# Tuning a nanobody against a contact-dependent growth inhibition immunity protein

The target is a contact-dependent growth inhibition system immunity protein from Enterobacterales.

Target sequence, possibly a single domain: MKFENIAYLLGAYFHQDWFYDAPSPDDVIRNFIERESTARILALKQELDQLLDSDKASISDSFIIDNNGYYDPHVDGLTVYEWLKKIQMMLI

Starting nanobody, numbered sequentially along the chain: DVQLVESGGGLVQAGGSLRLSCAASGFTFSDYDMYWGRQAPGKGREWVSTIGGDGSFTAYASSVKGRFTISRDNAKNTLYLQMNNLKPEDTALYYCARLEVNRGLNTLTEYWGQGTQVTVSS

In silico complex, binder last:
């Protein structure tokens, strides 16, 4: 459980029925930013920076499901890496 | 006039321990999340640890997890960092901070102390 705040985002916000809570994955992320403490938002940002800041970020296609997330970025034309990068850029 | 004053740094041998303190004034301390960061020579500032206002939420950089413990005493307006099993790569100027996300603008308001030096010899 190296990335606890990434796992929290995926499990709590991209749960099995996430699409009833928001019309898009981007809106889910906006809800996270609006509802969560500054401490958790910044911890998430730091974990994404660490995860994505390697010379060769090798992120499994199963990363999201392995962290209990139910969103598949491929339906929106994104790889898992590209989607995580998009989240990173949406955070401070 | 937010003020953050760090203390407790020093020279310590590898494997040793230090406890840093940060005295806070000019705001209601318990209302704010607090942070430790560090800056090694020739490097940018690196986040180390976070604690929520009531102390119930904590988070750590992977490089310090299991060795460092953040805590706070809201009655004394003081933030702490207990650093155990110190390594030469922990050598840095350590800062406490109050950081706030301005959600409407998606920007960060930052208040930093002047820092306290930690030097870990091999």
């Amino acid at each position: 459980m190296k990335f606890e705040n990434i796992a929290y985002l995926l499990g709590a916000y991209f749960h099995q029925d996430w699409f009833y809570d928001a019309p898009s994955p981007d809106d889910v992320i906006r809800n996270f930013i609006e509802r969560e403490s500054t401490a958790r938002i910044l911890a998430l940002k730091q974990e994404l920076d660490q995860l994505l800041d390697s010379d060769k970020a090798s992120i499994s296609d199963s990363f999201i499901i392995d962290n209990n997330g139910y969103y598949d970025p491929h339906v929106d034309g994104l790889t898992v890496y590209e989607w995580l990068k998009k989240i990173q850029m949406m955070l401070i | 006039d937010v003020q953050l004053v760090e203390s407790g740094g020093g020279l310590v041998q590898a494997g040793g321990s230090l406890r840093l303190s940060c005295a806070a004034s000019g705001f209601t301390f318990s209302d704010y999340d607090m942070y430790w960061g560090r800056q090694a020579p020739g490097k940018g500032r690196e986040w180390v640890s976070t604690i929520g206002g009531d102390g119930s939420f904590t988070a750590y950089a992977s490089s310090v997890k299991g060795r460092f413990t953040i805590s706070r005493d809201n009655a004394k307006n003081t933030l702490y960092l207990q650093m155990n099993n110190l390594k030469p790569e922990d050598t840095a100027l350590y800062y406490c901070a109050r950081l706030e996300v301005n959600r409407g603008l998606n920007t960060l308001t930052e208040y930093w102390g002047q820092g306290t030096q930690v030097t870990v010899s091999s």

All structures and outcomes here are computed rather than measured, so real binding may differ.

## 1. D33L+F57L

Binder D33, in CDR1, rests on target A39 and hydrogen-bonds to its backbone, while F57, in CDR2, covers target A39, R40 and A43. The predicted interface after D33L+F57L is less stable, so the start remains the running best. The mutant cannot be placed reliably on the target. Leucine cannot make aspartate's side-chain hydrogen bond, but either mutation could be responsible.

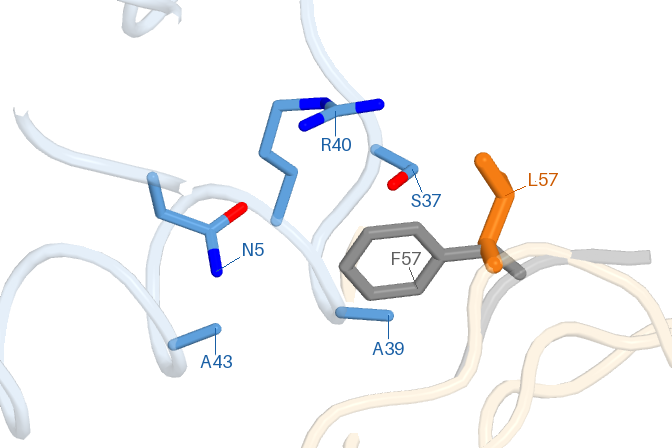
F57L laid onto the earlier design's pose, with the old side chain gray, the new one orange, and target residues including A39, R40 and A43 blue. In every panel, a dashed line is a polar contact in that particular model; the text counts only contacts that most of the models share.

## 2. R103K

In CDR3, R103 lies against target I33 and E34 and hydrogen-bonds to the backbone of I33 and E36. Predicted affinity following R103K turns out higher, and the mutation is carried forward. Lysine keeps those contacts and adds a bond to the E34 backbone. Its compact charged tip probably suits the carbonyls exposed where this target helix ends.

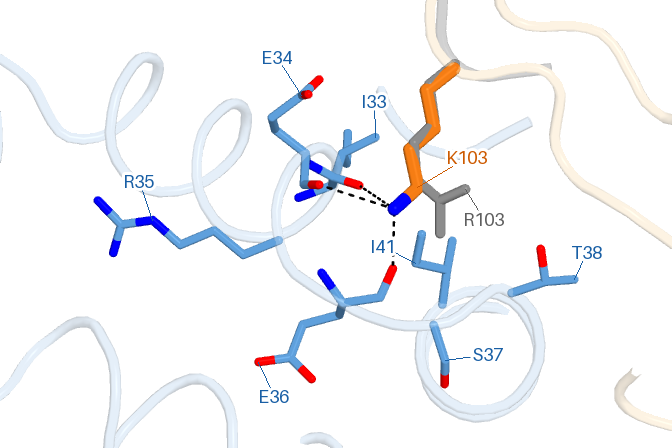
R103K beside target I33, E34 and E36.

## 3. K103M

Methionine replaces the lysine bonded to the backbone of target I33, E34 and E36. Modelled in complex with the target, K103M is seemingly a far weaker binder, so lysine stays. No dependable binding geometry emerges. Methionine has similar reach but no charged donor group, suggesting that length alone is not enough.

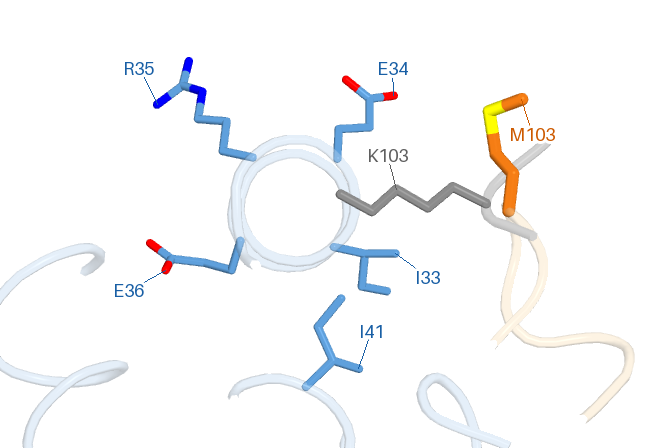
K103M with target I33, E34 and E36.

## 4. L108V

CDR3 residue L108 only grazes target L42 and I92. The L108V mutant is one to drop, as it is predicted to bind worse. Valine settles against I92 but no longer reaches L42, so leucine's extra length may matter even where contact is light.

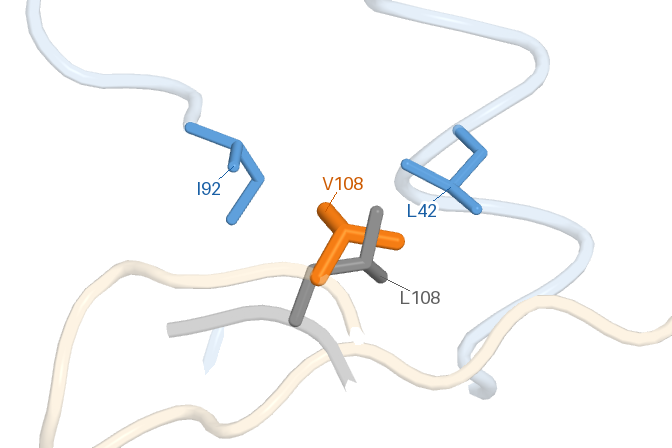
L108V near target L42 and I92.

## 5. Y35N

Binder Y35, in CDR1, leans on target A39 and L42 and hydrogen-bonds to the A39 backbone. Y35N is expected to be a stronger binder than the running best and takes its place. Asparagine merely brushes L42, but CDR3 adjusts: V101 trades target L42 for I41, N106 bonds to the target M90 backbone, and L108 meets target I92. Removing the bulky ring may let that loop seat better.

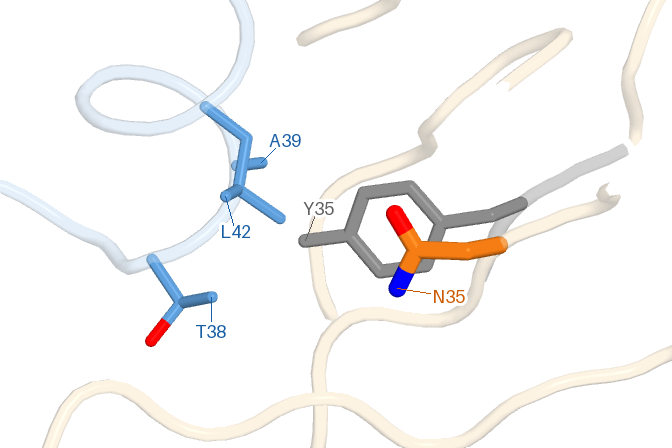
Y35N with target T38, A39 and L42.

## 6. T50I+E100Y

Binder T50, in CDR2, touches target A39, and E100, in CDR3, skims target T38. The modelled interface after T50I+E100Y is more stable, so both mutations are carried forward.

I50 reaches target L42 as well as A39, while Y100 makes no lasting contact. Binder D33 gains a hydrogen bond to target T38, and binder K65 to the target K2 backbone. In CDR3, V101 returns to L42, giving up I41 and its backbone bond to T38, and K103 loses its packing against target I33. Added hydrophobic contact at position 50 may help, though this pair alone cannot show it.

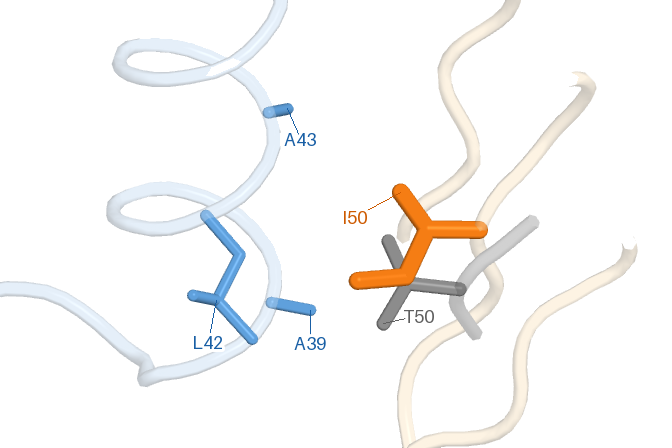
T50I facing target A39, L42 and A43.

## 7. G52T

G52, in CDR2, has only glancing contact with target A39. Computed affinity following G52T turns out lower, leaving the running best unchanged. Threonine lightly touches target S37 and A39. Binder D33 shifts its bond to the backbone of target T38 and, like binder L99, packs against that residue, while binder K65 and V101 lose target K2 and L42 respectively. The added bulk may disturb how the I50 design sits.

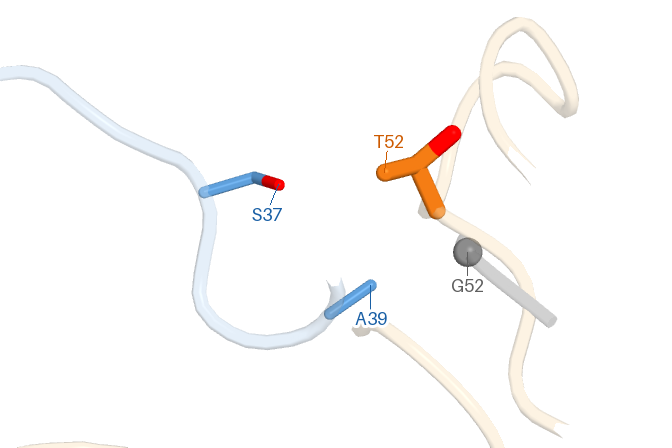
G52T near target S37 and A39.

## 8. G52T+Y100E

This mutant changes binder G52, which skims target A39, and Y100, which has no persistent partner. Modelled with the target, G52T+Y100E is seemingly a weaker binder, and neither mutation is kept. T52 grazes target S37 and A39, and E100 grazes T38. Binder V101 regains I41 and its T38 bond, and K103 regains target I33, but the bonds from binder D33 to T38 and K65 to K2 disappear. Restoring glutamate apparently cannot rescue T52 in this background.

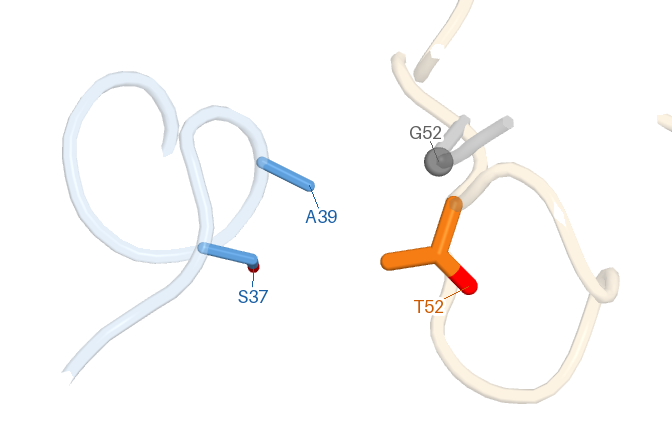
G52T from the double mutant, with target S37 and A39.

## 9. I50G+V101I

Binder I50 contacts target A39 and L42, while V101 sits against target T38, L42 and I92. I50G+V101I is a drop, predicted to bind far worse. Glycine hardly reaches A39, and I101 contacts T38, I41 and I92, with a backbone bond to T38. Binder F57 also loses target A43, and L108 loses L42. Uncovering L42 is a plausible cause, though the mutations' effects cannot be separated.

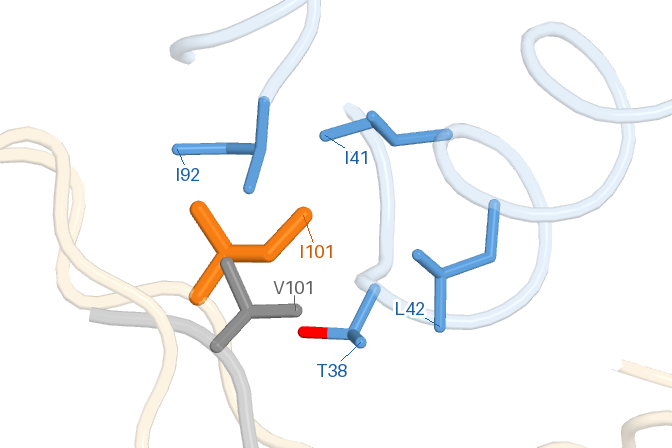
V101I among target T38, I41, L42 and I92.

## 10. I50T

Binder I50, spanning target A39 and L42, reverts to threonine while Y100 stays. I50T is predicted to be a weaker binder than the running best and is set aside. Threonine retains only A39. Binder V101 moves from target L42 to I41 and regains its T38 bond, D33 switches to the T38 backbone, and K65 releases K2. With glycine at binder position 52, isoleucine's reach toward L42 appears useful.

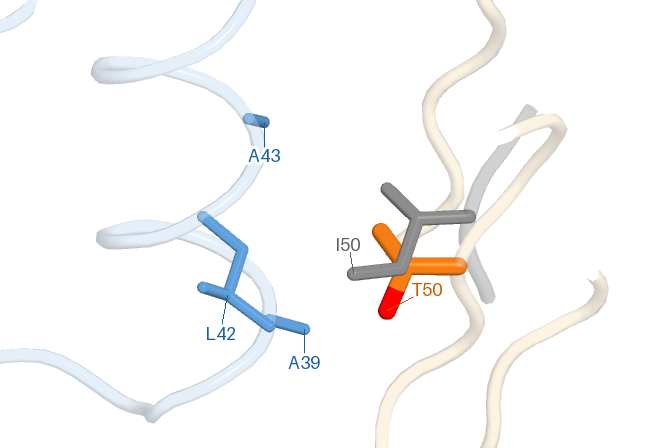
I50T with target A39, L42 and A43.

## 11. I50T+G52T

Threonine now replaces both binder I50, which touches target A39 and L42, and G52, which grazes A39. The predicted interface after I50T+G52T is more stable, making this the running best even though each mutation lost alone.

T50 contacts A39, and T52 brushes target S37 and A39. Binder D33 packs against target T38 and moves its bond to that residue's backbone, while the V101 backbone bonds to T38 too. Binder K65 loses K2, and V101 loses L42. Perhaps T52 fits well only beside a smaller residue at 50, but the contacts resemble those of the single mutants and do not fully explain the reversal.

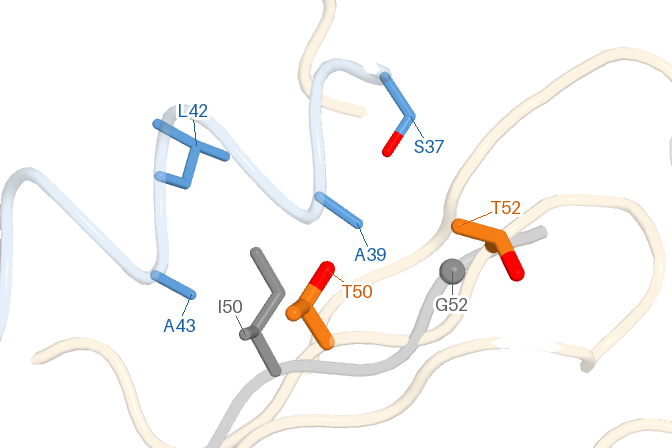
I50T+G52T beside target S37, A39, L42 and A43.

## 12. N106R

N106, in CDR3, hydrogen-bonds to the backbone of target M90 and I92 and rests against I92. Expected affinity following N106R turns out lower, so asparagine stays. Arginine holds only the M90 bond and comes close to target R30. Charge repulsion and the lost I92 contacts probably both contribute.

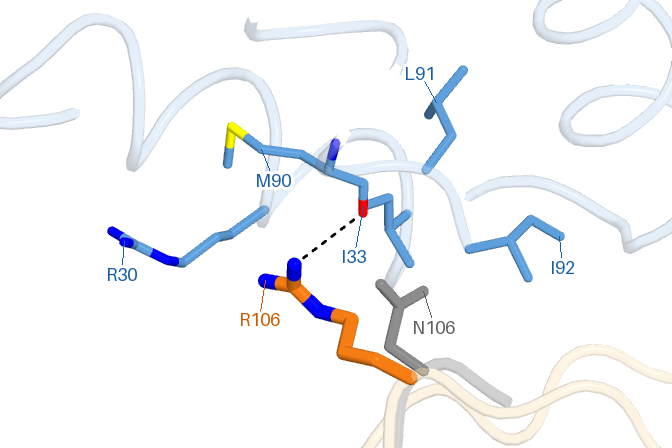
N106R near target R30, M90 and I92.

## 13. F57W+T107E

Binder F57 covers target A39, R40 and A43, and T107, in CDR3, just reaches target I92. In the modelled complex, F57W+T107E is seemingly a much weaker binder and is discarded. Tryptophan covers the same residues, glutamate finds no steady partner, and binder D33 loses its hold on target T38. The larger ring may displace CDR1, but the new charge could also be responsible.

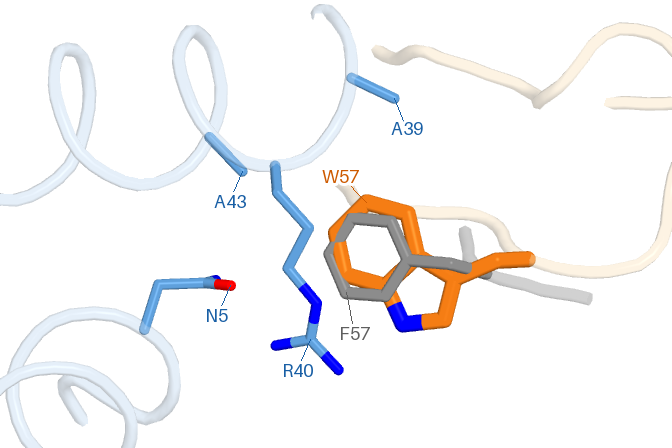
F57W against target A39, R40 and A43.

## 14. N35L+L108V

Binder N35 and L108 both lightly touch target L42, and L108 also skims I92. N35L+L108V is one to drop, with far worse predicted binding. L35 still only grazes L42, V108 has no stable contact, and binder V101 loses target I41, I92 and its T38 bond. That loosening of CDR3 may explain the result. L108V already hurt in an earlier background, so N35L's share is uncertain.

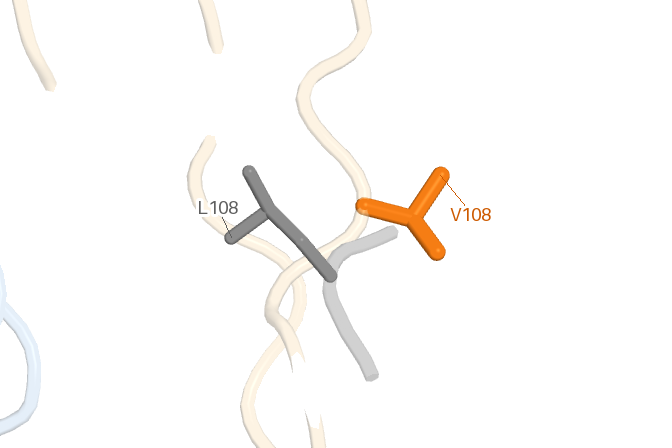
L108V with the old binder laid onto the new pose and no target residue near enough to draw.

## 15. F57L

Here the binder ring lying over target A39, R40 and A43 is replaced on its own. F57L is computed to be a far weaker binder than the running best, so phenylalanine stays. Leucine keeps A39 and R40 but misses A43. A flat ring probably spans this alanine-rich helix face better than a branched chain.

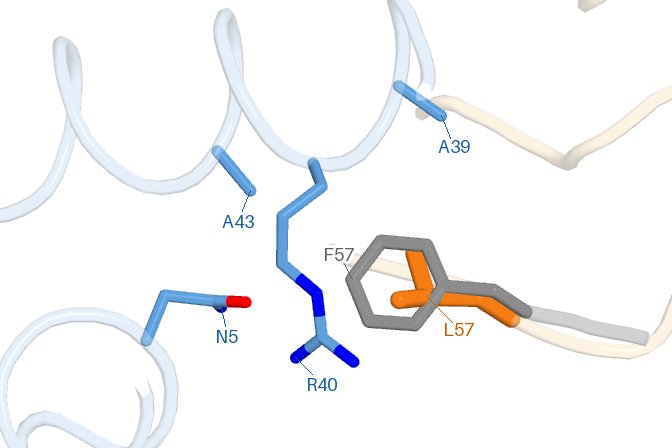
F57L with target A39, R40 and A43.

## 16. K103G

Binder K103 lies along target I33 and E34 and bonds to the backbone of E34 and E36. The predicted interface after K103G is much less stable, and lysine is retained. Glycine scarcely touches I33, while binder V101 loses target I92 and N106 loses its M90 bond. Lysine therefore seems to anchor the surrounding loop, although glycine's flexibility may also contribute.

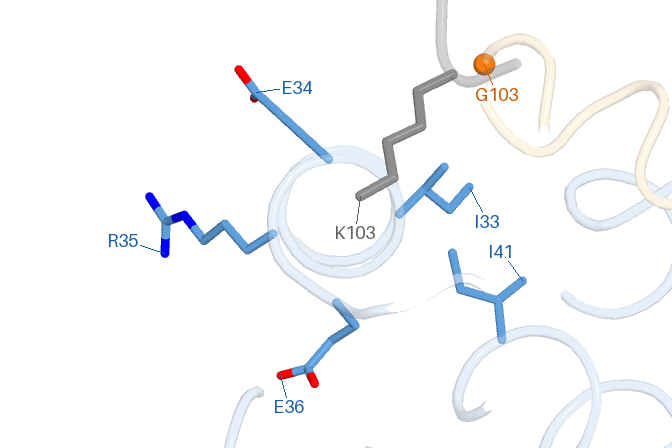
K103G near target I33, E34 and E36.

## What this target wants from a binder

The overall best is mutant 11, carrying Y35N+G52T+E100Y+R103K relative to the start. It is predicted to bind far better than the start, with a confidently modelled interface.

Final sequence: DVQLVESGGGLVQAGGSLRLSCAASGFTFSDYDMNWGRQAPGKGREWVSTITGDGSFTAYASSVKGRFTISRDNAKNTLYLQMNNLKPEDTALYYCARLYVNKGLNTLTEYWGQGTQVTVSS

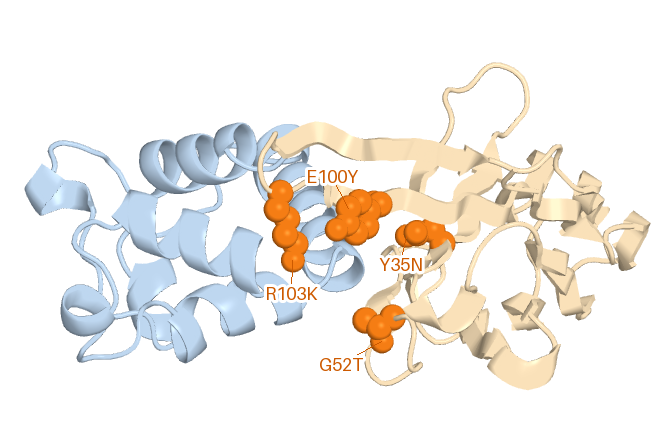
The whole final complex, with the target pale blue, the binder pale orange, and side chains that differ from the start as orange spheres.

The predictions favor hydrophobic cover of the target helix from T38 to A43, surrounded by hydrogen bonds to exposed backbone. On the binder, that means phenylalanine at 57, aliphatic L99 and V101, and preferably leucine at 108. Lysine at 103 caps the neighboring target helix, asparagine at 106 holds the target's C-terminal backbone, and binder D33 engages T38 and A39. Framework residues W47, S62 and K65 meet target Q46, Q50 and E4 respectively, but are untested.

Binder position 35 favors small, polar asparagine over tyrosine. Positions 50 and 52 are best chosen together: isoleucine is preferred with glycine, but paired threonines do better still. Y100 has no demonstrated benefit of its own.

The predictions disfavor removing the charged donor at 103, placing arginine at 106 near target R30, and shrinking 57 or 108. Glycine at 50, leucine at 33 or 35, and tryptophan at 57 are also suspect, though each appears only alongside another mutation.